# Design review: a minibinder for a Bacillaceae phycobilisome protein

The target is a phycobilisome protein from Bacillaceae.

Target sequence: MENKYKSVIDEAVVKLYDRYPELDEKYGEAGRKKCYEDNIHHFNYLESAADVGESKVFSDYALWLNSVLVSRGMKSDHLIDNFNCIMESLEETGVEKGEAFKLYLKQAIEAIQSADREEPTSS

Starting binder sequence: SPTYDEILELAAQMLPLMIKLLKRVKAGKASEKEIEETFRQLDELAEKGEGAFDDLVRRMKRAVREFQ

In silico complex, binder last:
């Protein structure tokens, strides 16, 4: 079954692994496949947000997902960098709805960063 | 406790429920009974996540109410 975002997701995964080469060393090809599958979920939420015309659909998902990842010991930087890689890939591949997706990703990143600033003891 | 893969799969199951309802709410076609039934279905999915989805479901419910 073809995913219409396969090309843009493939490029985003390449960019992410270039930024975090330790992921290749630790998890290898299985890790790249899992990263691709995670990004399918991000695109499902992006497409749904565009379908209803509401960026909040994606921003709420992003805020929730980030809180789950942080609770498991990850930094917000990881999800933010993943979203940045998607934005760069969208710029390069020119998919339908790409401008809406970039706006939603930017707004989600800003929401995460804003939430991080509101924690007075956060390092 | 659920794995990261299980968490993302449950979130993927919640999405069509929320979007279907949100479209009907924005069109002015959703009854309170439909809204509460969908919220109950979201709560049932969230129970499988042992608290990991409480924030997501709360955000989804709030979004539906904001567009009424």
């Amino acid at each position: 079954m073809e995913n219409k975002y396969k090309s843009v997701i493939d490029e985003a995964v390449v960019k992410l692994y270039d930024r975090y080469p330790e992921l290749d060393e630790k998890y290898g090809e299985a890790g790249r496949k899992k990263c691709y599958e995670d990004n399918i979920h991000h695109f499902n939420y992006l497409e749904s947000a565009a379908d209803v015309g509401e960026s909040k659909v994606f921003s709420d998902y992003a805020l929730w997902l980030n809180s789950v990842l942080v609770s498991r010991g990850m930094k917000s930087d990881h999800l933010i960098d993943n979203f940045n890689c998607i934005m760069e890939s969208l710029e390069e591949t020119g998919v339908e709805k790409g401008e809406a997706f970039k706006l939603y990703l930017k707004q989600a990143i800003e929401a995460i960063q804003s939430a991080d600033r509101e924690e007075p003891t956060s390092s | 406790s659920p794995t990261y893969d299980e968490i993302l799969e449950l979130a993927a199951q919640m999405l069509p429920l929320m979007i279907k309802l949100l479209k009907r709410v924005k069109a002015g076609k959703a009854s309170e009974k439909e809204i509460e039934e969908t919220f109950r279905q979201l709560d049932e999915l969230a129970e499988k996540g042992e608290g990991a989805f409480d924030d997501l479901v709360r955000r989804m419910k709030r979004a539906v109410r904001e567009f009424q």

All structures and binding outcomes here are predicted, and none is measured.

## Step 1: R59S

Binder R59, on helix 3, forms a salt bridge with target D60 and rests against D60 and L63. The takeaway for R59S is that predicted binding holds steady.

Serine still touches D60 but gives up the salt bridge and L63, and binder Y4 loses contact with target D38. The salt bridge apparently adds little net benefit. The parent sequence keeps R59.

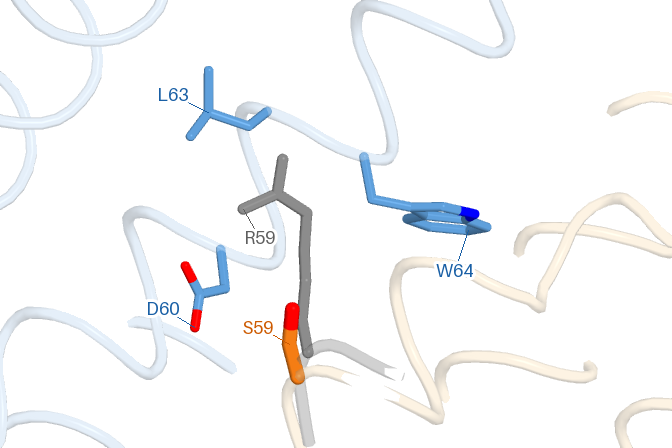
R59S beside target D60, L63 and W64, with the old side chain in gray, the new one in orange and target residues in blue. In every panel, a dashed line is a polar contact in that particular model; only those that persist from model to model count as bonds in the text.

## Step 2: L8M

On binder helix 1, L8 lies against target D38, H41 and L65. The L8M variant is assessed here, and its predicted binding is stronger than that of the parent sequence.

Methionine keeps H41 and L65 and trades D38 for Y61. Its flexible, unbranched chain probably reaches the aromatic ring more easily, a better partner for a nonpolar group than a carboxylate. L8M is carried forward.

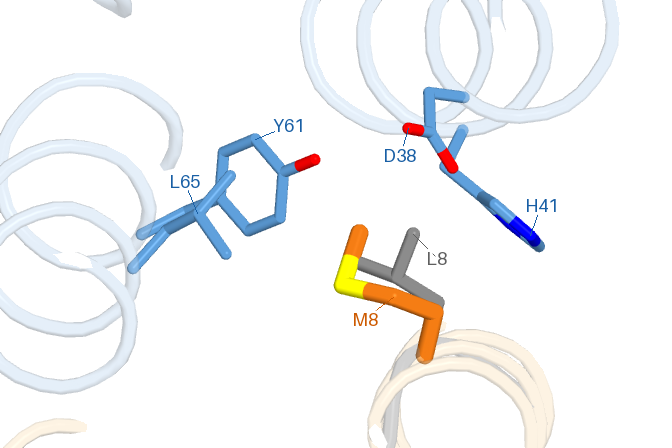
L8M with target D38, H41, Y61 and L65.

## Step 3: R59D

This substitution reverses the charge of binder R59, which pairs with target D60 and touches L63. Benchmarked against the parent sequence, R59D ranks higher for predicted binding.

Aspartate loses L63 and sits against D60, bringing two negative charges together. That would normally be unfavorable, so the contacts do not explain the gain. R59D joins the parent sequence.

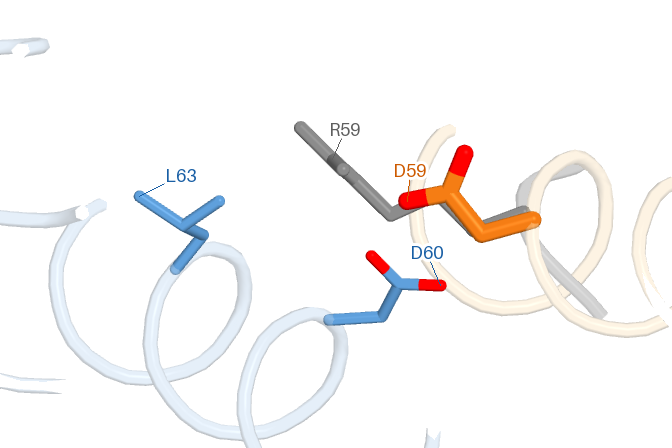
R59D with target D60 and L63.

## Step 4: F67N

Near the end of binder helix 3, F67 leans on target E54. Relative to the parent sequence, F67N is predicted to give an equivalent binder.

Asparagine only grazes E54. Binder K26 now packs against that glutamate but loses its hydrogen bond to the backbone of target V52. The ring seems dispensable beside this charged loop residue, but with no gain, F67 stays.

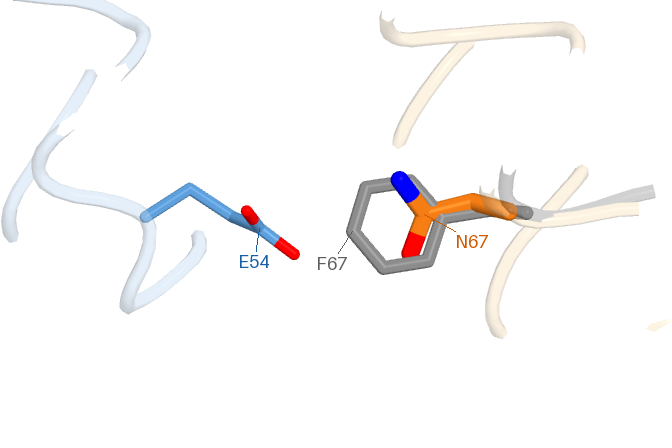
F67N beside target E54.

## Step 5: L15Y

Binder L15, on helix 1, nestles among target N44, Y45 and S48. For L15Y, the takeaway is that predicted binding deteriorates.

Tyrosine keeps Y45 and reaches Y61 but leaves N44 and S48. Binder K23 gains packing against target D51, while binder M8, A11 and M18 lose, respectively, contact with target Y61, a backbone hydrogen bond to Y45 and contact with V57. The larger ring likely unsettles its neighbors. L15 is retained.

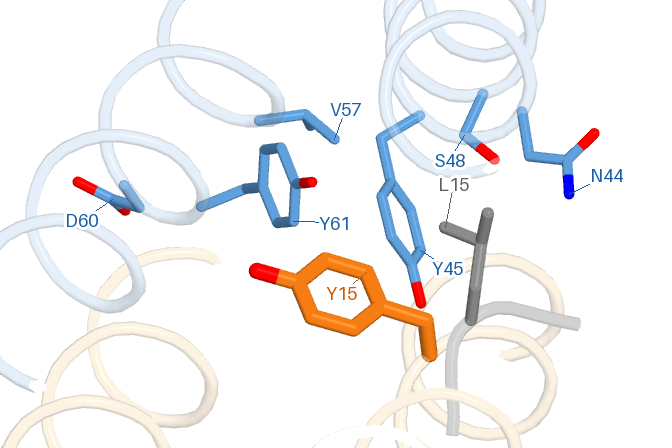
L15Y with target N44, Y45, S48, V57, D60 and Y61.

## Step 6: D5Y

Early in binder helix 1, D5 makes a salt bridge with target K34. When D5Y is assessed, its computed binding is far weaker than that of the parent sequence.

The variant cannot be placed reliably on the target, so its contacts are unknown. Tyrosine removes the negative charge and adds bulk, and either change could be responsible. D5 stays.

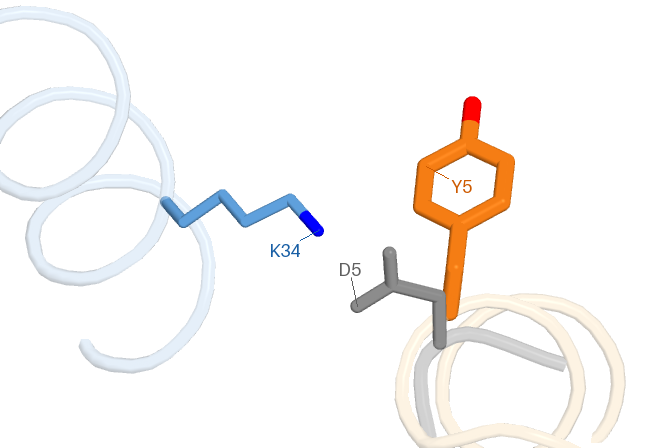
D5Y near target K34, with the variant superimposed on the earlier design's pose.

## Step 7: P2G

P2, in the binder's N-terminal loop, hydrogen-bonds through its backbone to target R72. Set against the parent sequence, P2G ranks far lower for predicted binding.

Glycine makes no consistent contact with the target. It has the backbone atoms for the same bond, so proline's contribution is probably rigidity that holds the loop in position. The substitution is dropped.

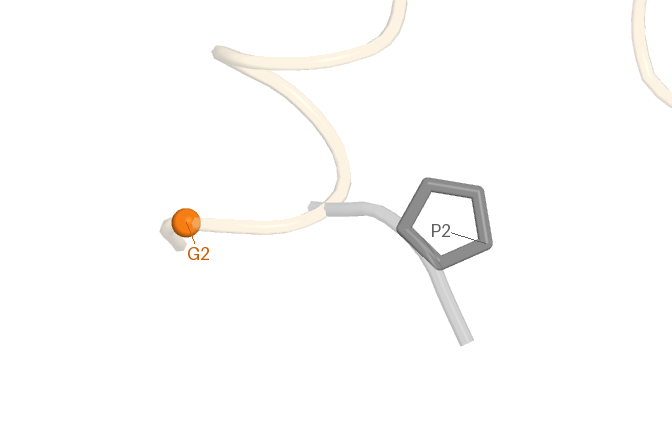
P2G with the old binder superimposed on the new pose and no target residue near enough to draw.

## Step 8: M8A

In the current parent sequence, M8 on helix 1 contacts target H41, Y61, W64 and L65. By comparison, M8A is predicted to make a much poorer binder.

No dependable bound arrangement emerges. Alanine is presumably too short to fill this largely aromatic site, which leucine occupies and methionine appears to fit better. M8 is kept.

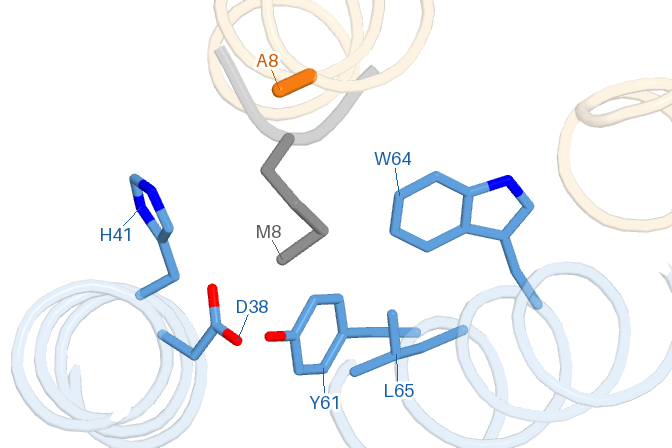
M8A with target D38, H41, Y61, W64 and L65.

## Step 9: L15F

Phenylalanine replaces binder L15, the helix 1 residue touching target N44, Y45 and S48. The takeaway for L15F is a decline in modelled binding.

The ring meets target Y45, Y61 and W64, and binder I19 picks up Y45. However, binder Y4 loses target L65, and binder M8 loses H41 and Y61. Since tyrosine also fares worse than leucine, aromatic bulk is a likelier cause than the hydroxyl. L15 remains.

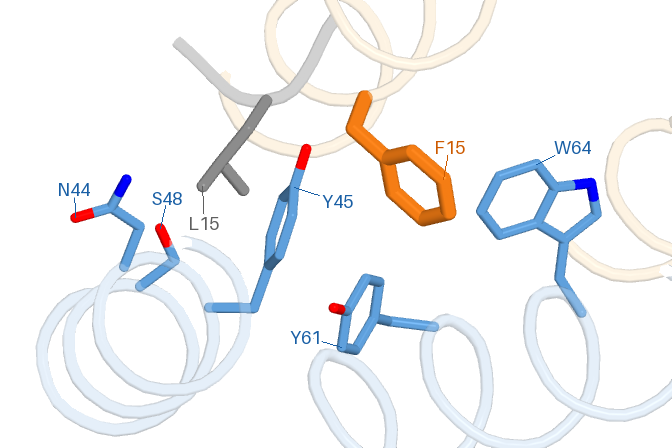
L15F with target N44, Y45, S48, Y61 and W64.

## Step 10: L15G

Glycine removes the side chain that binder L15 presents to target N44, Y45 and S48. On assessment, the predicted binding of L15G is far weaker than that of the parent sequence.

Only a faint contact with Y45 survives, and binder M8 and M18 separate from target Y61 and V57, respectively. Glycine likely leaves a gap and may loosen helix 1. Together with the aromatic variants, this suggests a site suited to a medium-sized aliphatic residue. Leucine is kept.

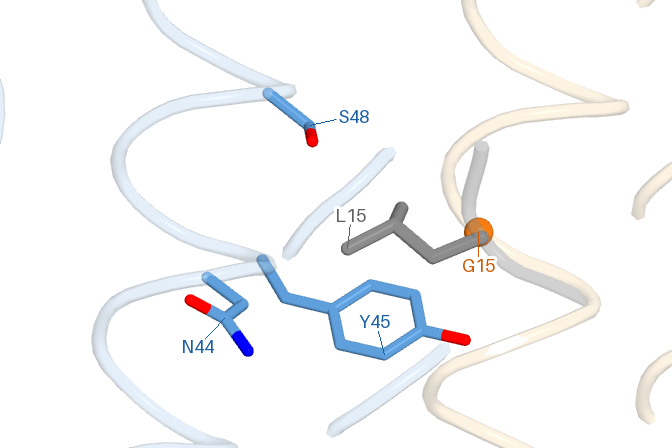
L15G with target N44, Y45 and S48.

## Step 11: Y4W

Binder Y4, at the start of helix 1, lies across target D38, L65, V68, L69 and R72. Benchmarked against the parent sequence, Y4W ranks lower for computed binding.

Tryptophan hydrogen-bonds to D38 and keeps all of that packing except R72, but binder M8 loses target Y61 and W64. The wider ring may shift the helix enough to outweigh the hydrogen bond. Y4 stays.

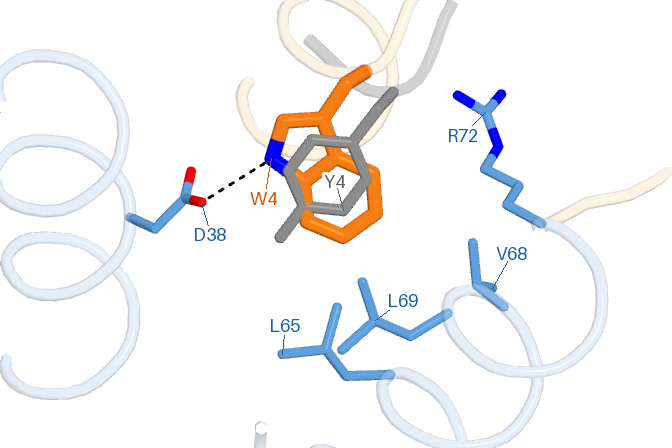
Y4W with target D38, L65, V68, L69 and R72.

## Step 12: F53L

On binder helix 3, F53 presses against target W64. Relative to the parent sequence, F53L is predicted to make a better binder.

Leucine touches the same tryptophan, so the contacts alone do not account for the difference. A smaller side chain may settle more comfortably against the indole ring. F53L is carried forward.

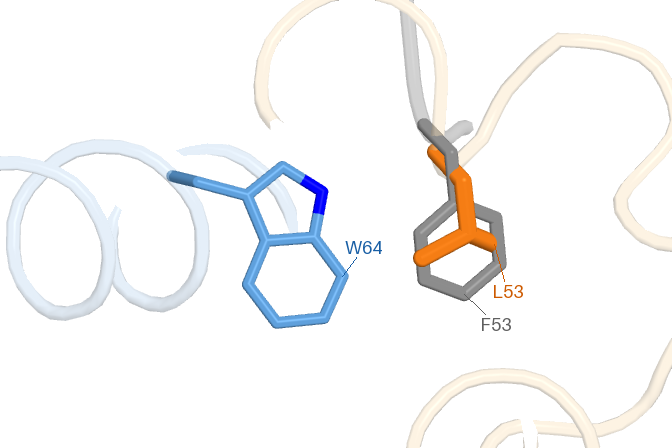
F53L beside target W64.

## Step 13: D59A

Binder D59, on helix 3, touches target D60 despite their shared negative charge. The takeaway for D59A is that expected binding stays about level.

Alanine keeps the contact and removes the like-charge pairing. Any repulsion there seems small, or is offset by something else. The parent sequence keeps D59.

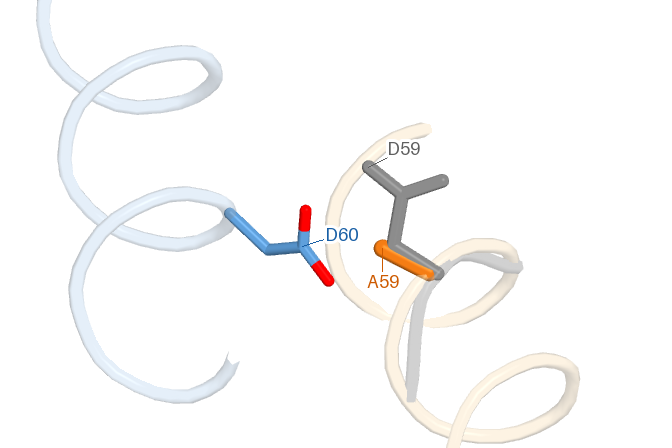
D59A beside target D60.

## Step 14: F67H

Histidine puts a polar ring in place of binder F67, which rests on target E54. The F67H variant is assessed here, and its predicted binding is on par with that of the parent sequence.

Histidine preserves the packing and adds a hydrogen bond to E54. Competition from water may leave that bond with little net value, consistent with the tolerance for asparagine. F67 is retained.

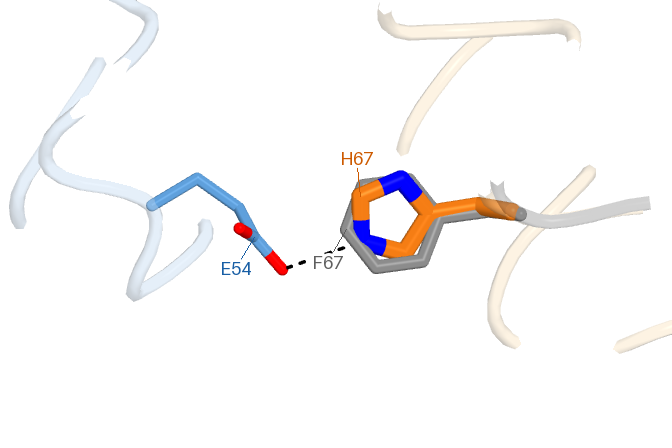
F67H beside target E54.

## Step 15: K23A

Binder K23, on helix 1, forms a salt bridge with target D51 and lies against V52. Compared with the parent sequence, K23A ranks about equally for predicted binding.

Alanine loses the bridge and scarcely reaches V52, which also loses contact with binder L22. These interactions appear to contribute little, perhaps because they lie toward the edge of the interface. K23 stays.

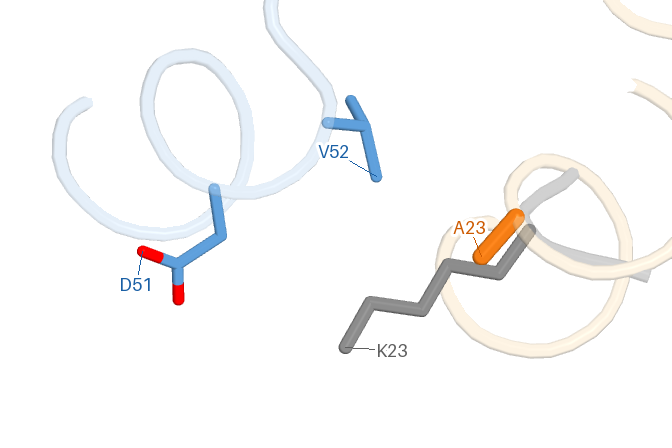
K23A with target D51 and V52.

## Step 16: D59F

A large nonpolar ring replaces binder D59, next to the like-charged target D60. Relative to the parent sequence, D59F gives an equivalent binder in the predictions.

Phenylalanine contacts target D60 and W64, and binder K26 gains packing against target E54. The added contact brings no evident benefit, suggesting a permissive position. D59 is kept.

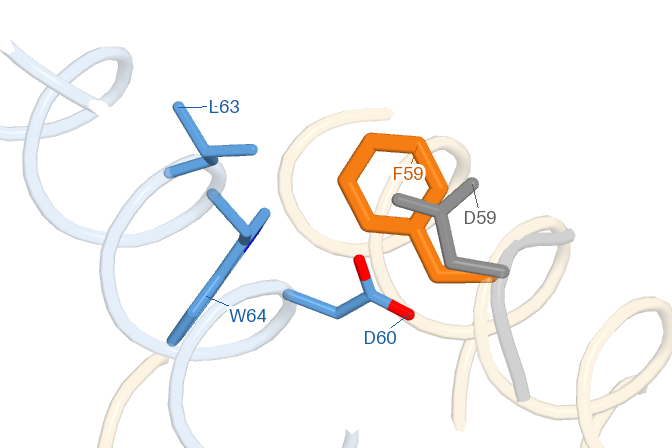
D59F with target D60, L63 and W64.

## The resulting design

The best design of the series carries L8M/F53L/R59D. It ranks far above the starting sequence for predicted binding, and its interface is modelled with confidence.

Final binder sequence: SPTYDEIMELAAQMLPLMIKLLKRVKAGKASEKEIEETFRQLDELAEKGEGALDDLVRDMKRAVREFQ

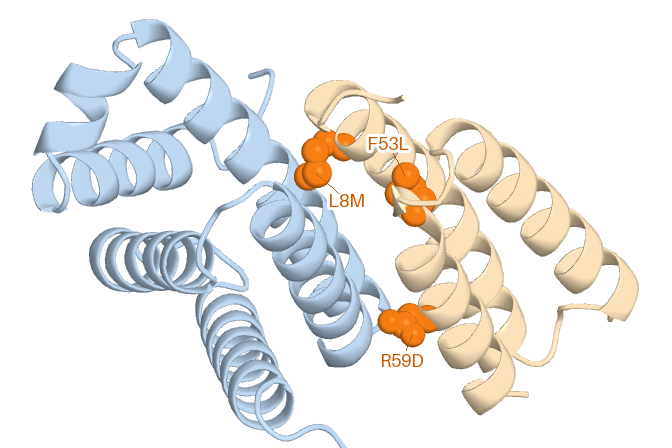
The whole final complex, with the target in pale blue, the binder in pale orange and the side chains of L8M/F53L/R59D as orange spheres.

## What this target wants from a binder

The predictions favor closely sized side chains along binder helix 1. Tyrosine at position 4 spans target D38, L65, V68, L69 and R72. Methionine at 8 fits among target H41, Y61, W64 and L65, and leucine at 15 meets target N44, Y45 and S48. Near the binder's N-terminus, they favor proline at 2 beside target R72 and aspartate at 5 opposite target K34, although each is compared with only one alternative.

On binder helix 3, leucine is preferred to phenylalanine at 53, against target W64. Aspartate outranks arginine at 59, but alanine and phenylalanine do about as well as aspartate, so a negative charge does not appear necessary. Binder positions 23 and 67 tolerate the substitutions tried, and a salt bridge or hydrogen bond there offers no clear predicted advantage.

The changes to avoid in the binder, on these predictions, are glycine at 2 or 15, alanine at 8 and tyrosine at 5, all of which bring large losses. Tryptophan at 4 and aromatic rings at 15 are also disfavored, probably because their bulk disturbs the packing of binder M8.